# Exploring a minibinder's interface with ribonuclease VapC

The target is the bacterial ribonuclease VapC.

Target sequence: MKYMLDTNICVYLIKKKPENVLINLHSNMGDSVAISAITLAELIHGVEASAYPQKNALALNQFLSIVDILPFDDEAAAEYGKICATLRRRGTPIGAMDMLIAAHAKAKGLIIVTNNVREFERIEGLGLENWVSA

Starting minibinder sequence: SKRKRAARALLRVAGLDPSDEKAVEELKDNYAKTDKQFRRMLIRVGRTFGKEEELKELIEEFR

Co-folded model of the target and the binder:
């Protein structure tokens, strides 16, 4: 287990766009990739709100067949509390869902895969990779 | 093939057209590369659409 994908990267993979995200997934499939249950909640909400929820649920479950889904546990919650307090003291908040996902990745020692590096780089001790940029 | 039969069942369970050959081929040749991964997809789709019993025998074919 090496990578945790953020929600936007998952959307790119499910839609199979852009092509470089797919290339990076295939290159890293031997390293095992995960998503947080928080990301899963966001993806399911997107499916239920979509114009074609049956088709999109099927597409989502194809993607979910190759990733590990990690529960948001008490270790992730402890990291969230620390990250949230630190960013609030600095006056540099990030989105609440992104903060939960980052805390989860940090608690598990996983590298966040995201195309929004500037937001996540505010969190100390968090590994980042951008699979959208080649 | 068992993947083709499973792809049609997944479409039917999702309320889509199991005779749509483009959708069948796309679903058959998806991200899942192993029988274990394909089995996981069958289980998840069955749960998502409340049709676990309809997929039960197919799931056993992918053990």
């Amino acid at each position: 287990m090496k990578y945790m994908l953020d929600t936007n990267i998952c959307v790119y993979l499910i839609k199979k766009k852009p092509e470089n995200v797919l290339i990076n997934l295939h290159s890293n499939m031997g390293d095992s990739v995960a998503i947080s249950a928080i990301t899963l909640a966001e993806l399911i909400h997107g499916v239920e709100a979509s114009a074609y929820p049956q088709k999109n649920a099927l597409a989502l479950n194809q993607f979910l067949s190759i990733v590990d889904i990690l529960p948001f546990d008490d270790e992730a919650a402890a990291e969230y509390g620390k990250i949230c307090a630190t960013l609030r003291r600095r006056g540099t908040p990030i989105g609440a869902m992104d903060m939960l996902i980052a805390a989860h990745a940090k608690a598990k020692g996983l590298i966040i895969v995201t195309n929004n590096v500037r937001e996540f780089e505010r969190i100390e001790g968090l590994g980042l990779e951008n699979w959208v940029s080649a | 093939s068992k993947r083709k039969r499973a792809a049609r069942a997944l479409l039917r369970v999702a309320g889509l057209d199991p005779s749509d050959e483009k959708a069948v081929e796309e679903l058959k040749d998806n991200y899942a590369k192993t029988d274990k991964q394909f089995r996981r997809m069958l289980i998840r789709v069955g749960r998502t659409f409340g049709k676990e019993e309809e997929l039960k025998e197919l799931i056993e074919e992918f053990r």

All structures and binding effects here are computed estimates, which only experiments could confirm.

## The face opposite target Asn61 and Gln62

Q: Would the binder changes Leu27Phe and Arg44Asp be a gain or a loss for binding to VapC?

A: A large predicted loss. In the starting binder, Leu27 on helix 2 rests against target Leu58 and Gln62, while Arg44 on helix 3 hydrogen-bonds to target Asn61 and touches Leu64. The variant has no reliable bound structure, so the damage could come from the bulkier ring, the short acidic side chain or both.

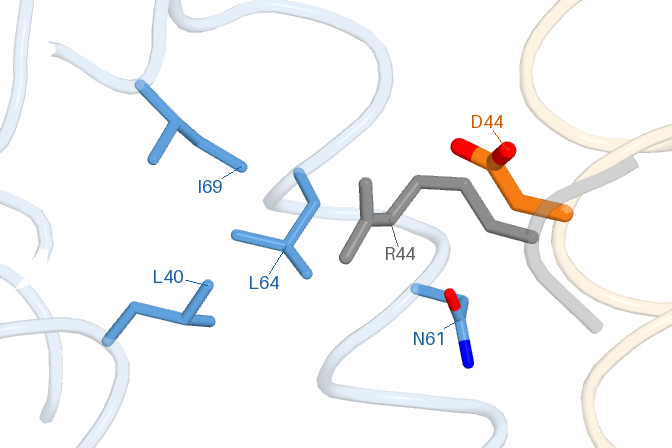
Arg44Asp, with the old side chain in gray, the new one in orange, and target Leu40, Asn61, Leu64 and Ile69 in blue. Each close-up shows one of several predicted models, with close polar atoms joined by dashes; the text follows the consensus of the predictions, so the two can differ.

Q: Would Leu16Ser with Met41Arg bind any differently from the parent sequence, the best design so far?

A: Yes, much more weakly, by prediction. The binder's Leu16, in a loop, only grazes target Lys55 and Leu58, and its Met41, on helix 3, lies against target Gln62. Making both hydrophobic side chains polar leaves no convincing complex, and their effects can't be separated.

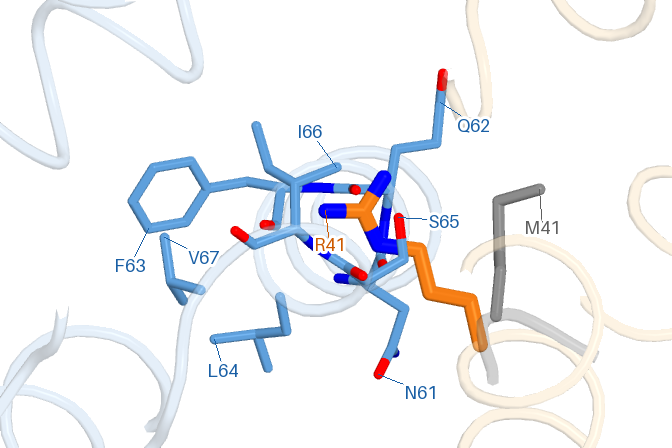
Met41Arg, overlaid on the earlier design's pose, beside target residues Asn61 through Val67.

Q: Does Arg44Pro improve or worsen binding?

A: It is predicted to worsen it greatly, and the binder can no longer be placed with confidence. Proline can't reproduce arginine's hydrogen bond to target Asn61, and with no backbone NH it probably disturbs helix 3 too.

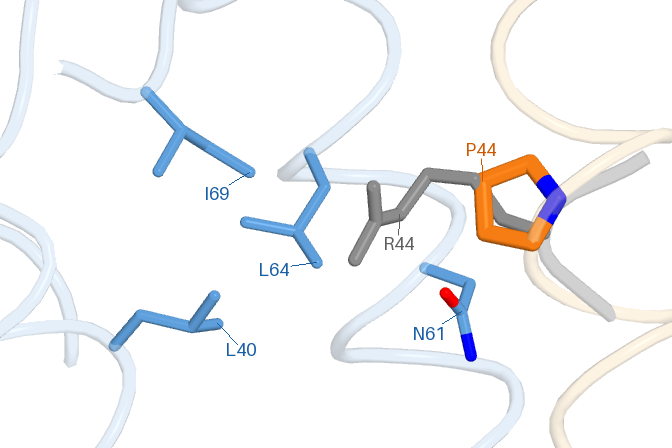
Arg44Pro near target Leu40, Asn61, Leu64 and Ile69.

## Around target Lys16 and Ser65

Q: Is Asn30Gln a gain or a loss?

A: A predicted gain, so it enters the parent sequence. In the loop after binder helix 2, Asn30 touches target Gln62. Glutamine instead lies against target Lys16 and hydrogen-bonds to it, probably thanks to one extra carbon of reach. That seems to outweigh binder Tyr31 losing touch with target Leu25.

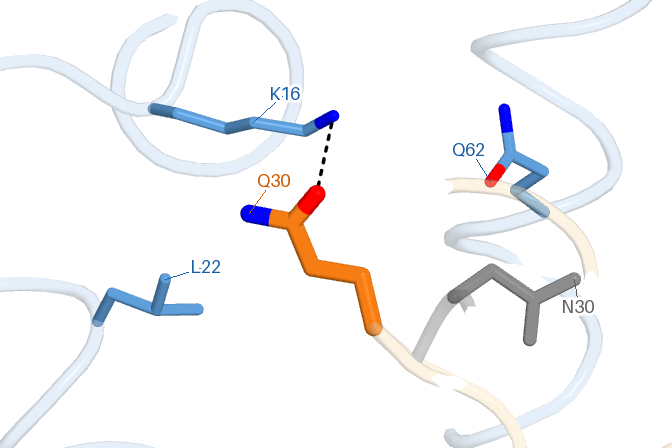
Asn30Gln with target Lys16, Leu22 and Gln62.

Q: Would Arg40Gln make the binder hold on any differently?

A: Yes, more weakly in the prediction. Arg40, on binder helix 3, sits against target Ser65 and hydrogen-bonds to its backbone, whereas the shorter glutamine hardly reaches it. The bond from binder Arg44 to target Asn61 also disappears.

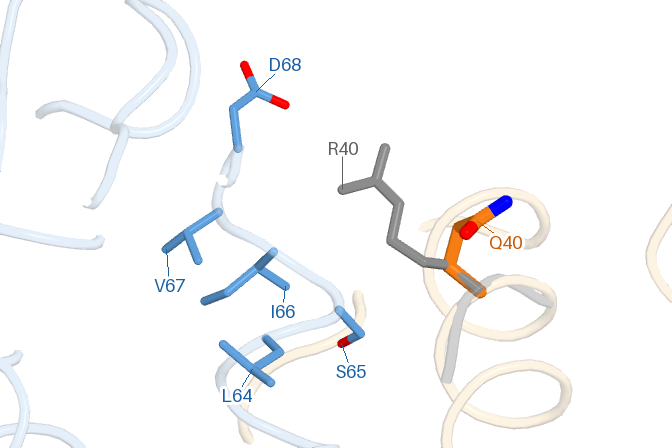
Arg40Gln beside target residues Leu64 through Asp68.

## The target's Leu58 patch and the binder's middle loop

Q: Does Leu10Tyr help or hurt binding?

A: It is expected to hurt badly. Leu10, on binder helix 1, only brushes target Leu58, yet tyrosine here leaves no dependable bound structure. So faint a contact explains little, though the larger ring may upset the binder's own packing.

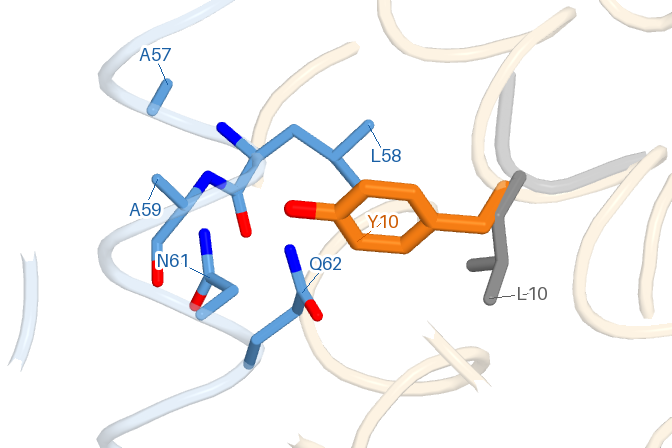
Leu10Tyr, overlaid on the earlier design's pose, near target Ala57, Leu58, Asn61 and Gln62.

Q: Would Leu10Ile with Phe49Met be a gain or a loss?

A: A large computed loss. Isoleucine grazes target Leu58 just as leucine does. On binder helix 3, however, the Phe49 ring rests on target Gln54 and Ala57, and flexible methionine only skims that surface. Binder Ala14 gains a backbone hydrogen bond to target Gln54, but it and binder Leu27 come away from target Leu58, and binder Leu16 leaves target Lys55. Either change could be behind this loosening.

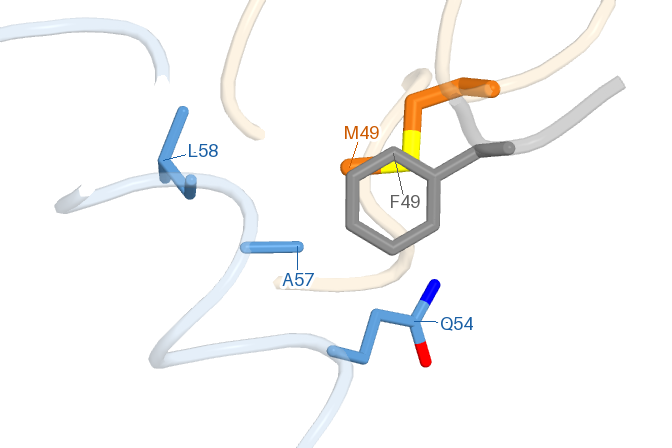
Phe49Met with target Gln54, Ala57 and Leu58.

Q: Would Gln30Tyr with Ala32Trp bind differently from the parent sequence?

A: Yes, it is predicted to bind more weakly. In the binder's loop, Tyr30 touches target Lys16 and Leu22 but lacks glutamine's hydrogen bond to the lysine. Binder Trp32 leans on target Gln62, where alanine only brushes target Ser65 and Ile66, and binder Tyr31 regains target Leu25. The extra packing may not repay the lost polar contact.

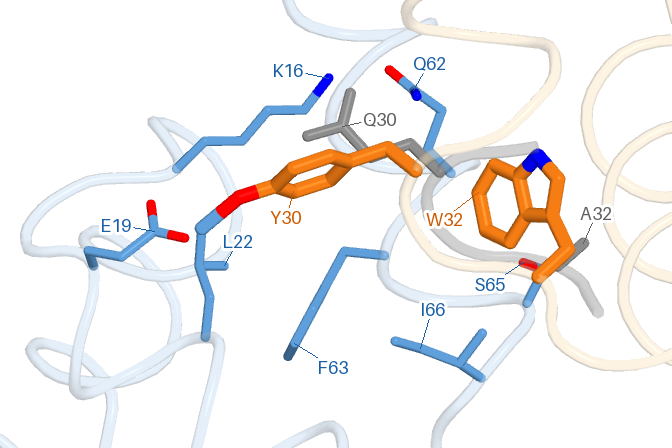
Gln30Tyr and Ala32Trp among target residues including Lys16, Leu22, Gln62 and Ile66.

Q: Do Ala32Leu and Phe49Leu together improve or worsen binding?

A: They worsen predicted binding. Binder Leu32 reaches target Gln62, while binder Leu49 keeps target Gln54 but gives up Ala57. Elsewhere, the backbones of binder Glu26 and Leu27 gain hydrogen bonds to target Gln62, but binder Arg44 and Thr48 lose theirs to target Asn61. It looks like a poor trade, though neither change is tested alone.

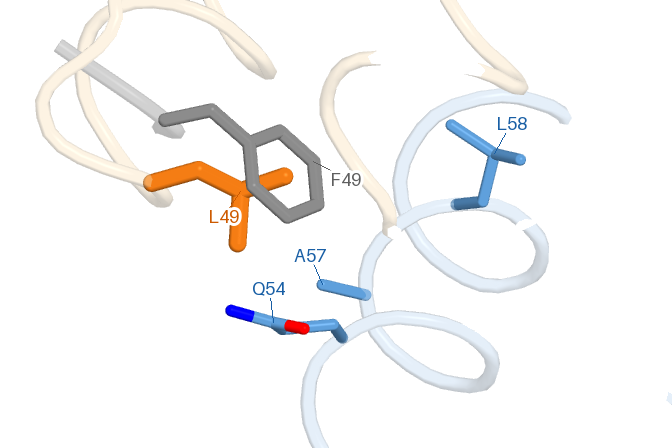
Phe49Leu with target Gln54, Ala57 and Leu58.

## Binder helix 3, helix 1 and the first loop

Q: Are Leu10Pro and Arg44His a gain or a loss?

A: A large predicted loss, with no trustworthy complex to inspect. Binder Leu10 has little contact to lose, but proline could break helix 1. Histidine, meanwhile, may be unable to follow arginine's path along target Asn61 and Leu64.

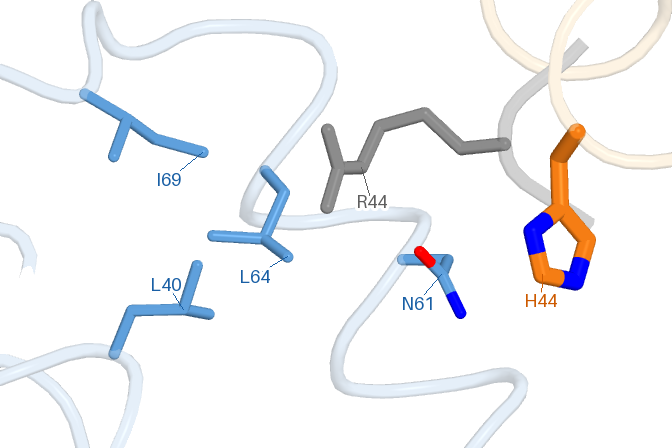
Arg44His, overlaid on the earlier design's pose, near target Leu40, Asn61, Leu64 and Ile69.

Q: Would Gly15Gln with Leu16Tyr alter binding?

A: Yes, it is expected to be far weaker. In the loop after binder helix 1, Gly15 makes no lasting contact and Leu16 rests on target Lys55. The variant can't be placed reliably. The turn may need glycine's flexibility, or tyrosine may not fit where leucine does.

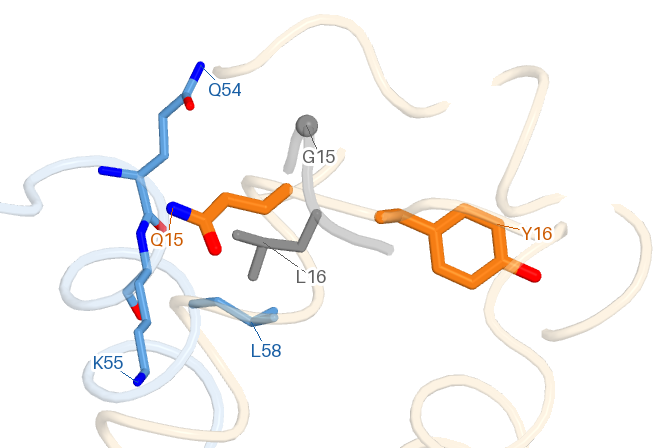
Gly15Gln and Leu16Tyr, overlaid on the earlier design's pose, near target Gln54, Lys55 and Leu58.

Q: Does Arg44Trp improve or worsen binding to VapC?

A: It worsens modelled binding sharply. Tryptophan still touches target Asn61 and Leu64 and even reaches Ile69. But the hydrogen bond to Asn61 goes, and binder Val45 loses target Leu58. The bulky ring may keep helix 3 from seating properly.

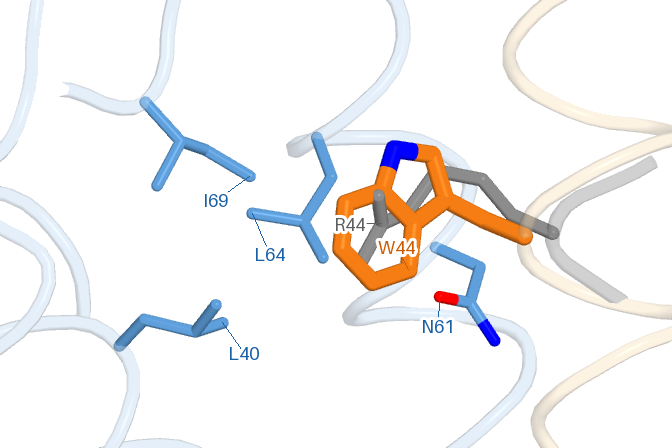
Arg44Trp near target Leu40, Asn61, Leu64 and Ile69.

Q: Is Arg40His a gain or a loss?

A: A predicted loss. Histidine stays against target Ser65 but makes no hydrogen bond to its backbone. Together with the glutamine round, this suggests that the position needs a hydrogen-bond donor with arginine's reach.

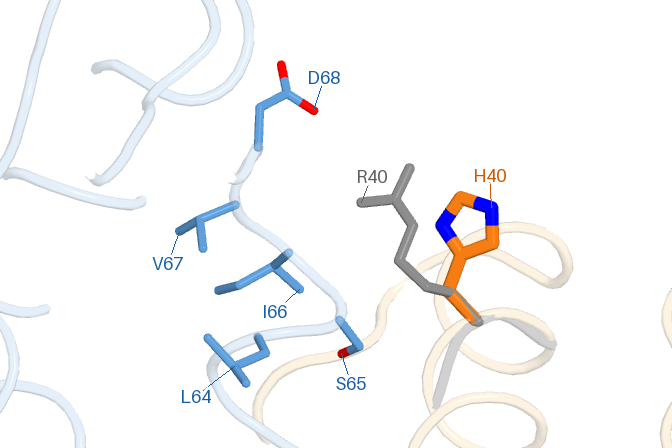
Arg40His beside target residues Leu64 through Asp68.

Q: Would Ala14Tyr with Arg40Tyr bind any differently?

A: Yes, far more weakly by prediction, and no clear binding arrangement emerges. Ala14, on binder helix 1, fits against target Leu58, where a large ring may lack room. The other change removes the arginine that bonds to the backbone of target Ser65. Either could be responsible.

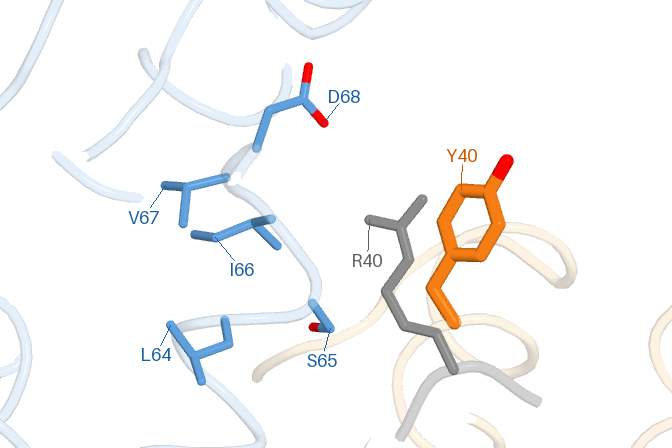
Arg40Tyr beside target residues Leu64 through Asp68.

Q: Do Arg44Leu and Glu52Thr improve or worsen binding?

A: They improve predicted binding, and both join the parent sequence. Binder Leu44 lies against target Asn61 and Leu64 without arginine's hydrogen bond, so that bond appears dispensable. What matters may be a modest aliphatic surface, which both leucine and arginine's stem supply. Binder Arg40 also moves its hydrogen bond from the backbone of target Ser65 to that of Leu64. Position 52, on binder helix 4, has no steady contact before or after, but could still share the credit.

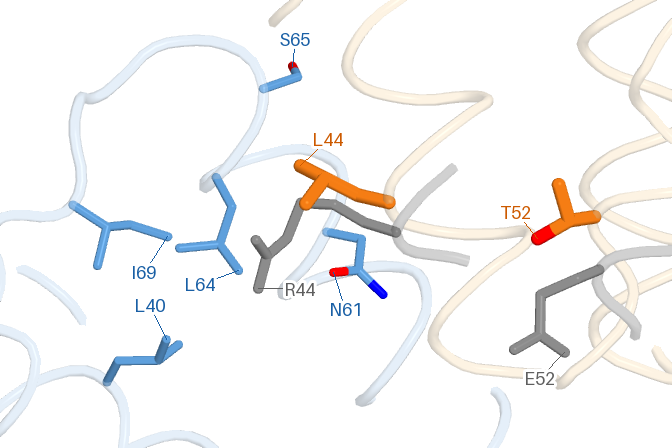
Arg44Leu and Glu52Thr, shown with target Leu40, Asn61, Leu64, Ser65 and Ile69.

## Binder helix 2 and the loop facing target Lys16

Q: Would Lys28Glu be a gain or a loss?

A: A computed loss. Neither side chain at this spot on binder helix 2 steadily touches the target, so the charge reversal presumably acts indirectly. In the adjoining binder loop, Tyr31 loses target Phe63 and Lys33 loses target His26.

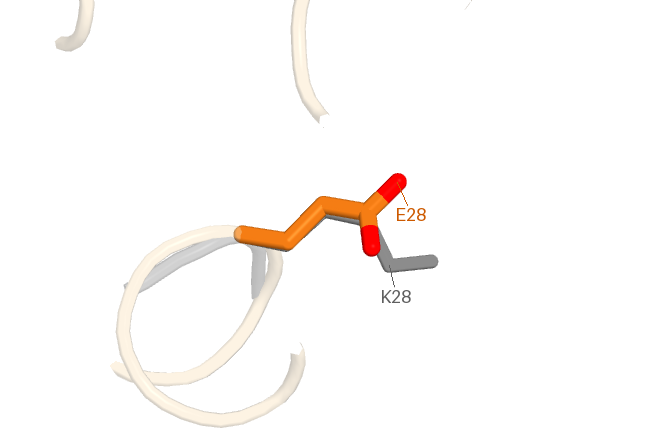
Lys28Glu, with no target residue close enough to draw.

Q: Would Gln30Asp with Leu58Tyr, both in the binder, bind differently from the parent sequence?

A: Yes, more strongly in the prediction, and both changes are kept. Going into this round, binder Gln30 lies against target Lys17. Aspartate instead forms a salt bridge with target Lys16 and keeps the backbone hydrogen bond to target His26. Binder Tyr31 adds contact with target Leu13 and Lys16, plus a hydrogen bond to the backbone of target Ile14. Charge pairing is a plausible cause, but position 58 on binder helix 4 may contribute despite making no steady contact.

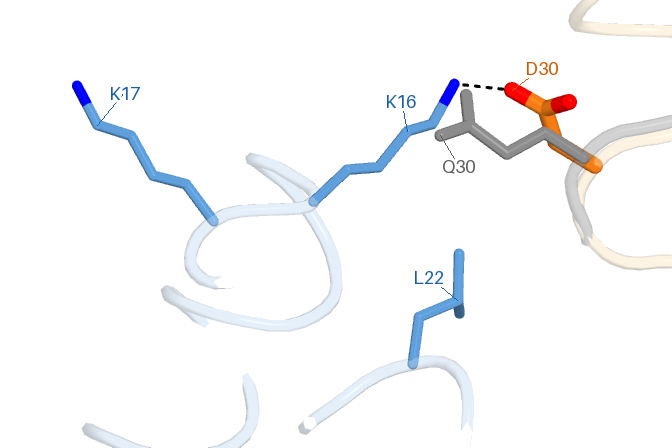
Gln30Asp with target Lys16, Lys17 and Leu22.

Q: Do Tyr31Ile and Met41Gln help or hurt binding?

A: They are predicted to hurt it severely. The binder's loop residue Tyr31 hydrogen-bonds to the backbones of target Leu13 and Ile14 while nestling among Leu13, Lys16, Leu22, Gln62, Phe63 and Ile66. Isoleucine, with neither ring nor hydroxyl, keeps only Phe63 and Ile66. Binder Gln41 retains target Gln62 but drops Ser65, and binder Asp30 loses its bond to target His26. The tyrosine looks like the costlier loss, though this round doesn't isolate it.

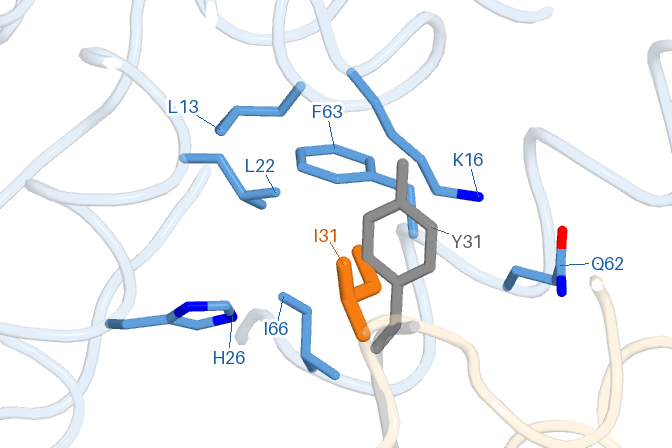
Tyr31Ile among target Leu13, Lys16, Leu22, His26, Gln62, Phe63 and Ile66.

## The whole interface

The best design carries Asn30Asp, Arg44Leu, Glu52Thr and Leu58Tyr, and is predicted to bind far better than the starting binder.

Final sequence: SKRKRAARALLRVAGLDPSDEKAVEELKDDYAKTDKQFRRMLILVGRTFGKTEELKEYIEEFR

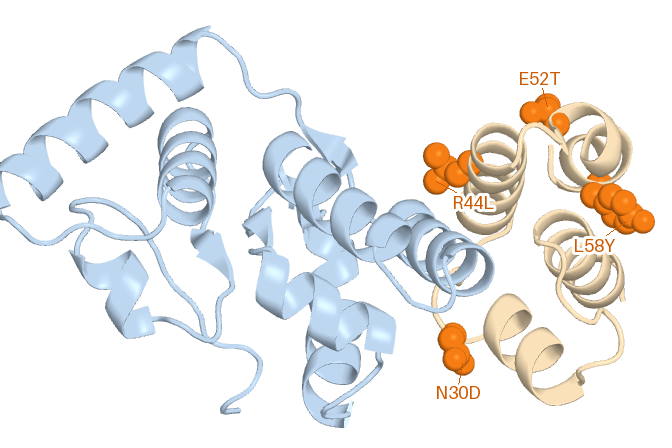
The final complex, with the target in pale blue, the binder in pale orange and the side chains that differ from the start as orange spheres.

In the binder's middle loop, the predictions favor a polar partner for target Lys16 at position 30, with aspartate in the best design. Beside it they favor Tyr31, whose ring covers a largely hydrophobic patch while its hydroxyl can reach the target's backbone.

Along binder helix 3, they favor arginine at 40 to bond with the backbone around target Ser65, and a medium aliphatic side chain at 44 against target Asn61 and Leu64. The best design also keeps Met41 on target Gln62, Thr48 bonded to target Asn61, and Phe49 on target Gln54 and Ala57. The binder's nonpolar Ala14, Leu27 and Val45 cover target Leu58.

The predictions argue most directly against proline or tryptophan at binder position 44, glutamine or histidine at 40, tyrosine at 10 and glutamate at 28. Larger side chains at 14, 15, 16 and 32, and replacements at 31, 41 and 49, also fare poorly, though they are only tried alongside other changes. Added contact alone is no guide to predicted binding, and residues that scarcely meet VapC can still matter.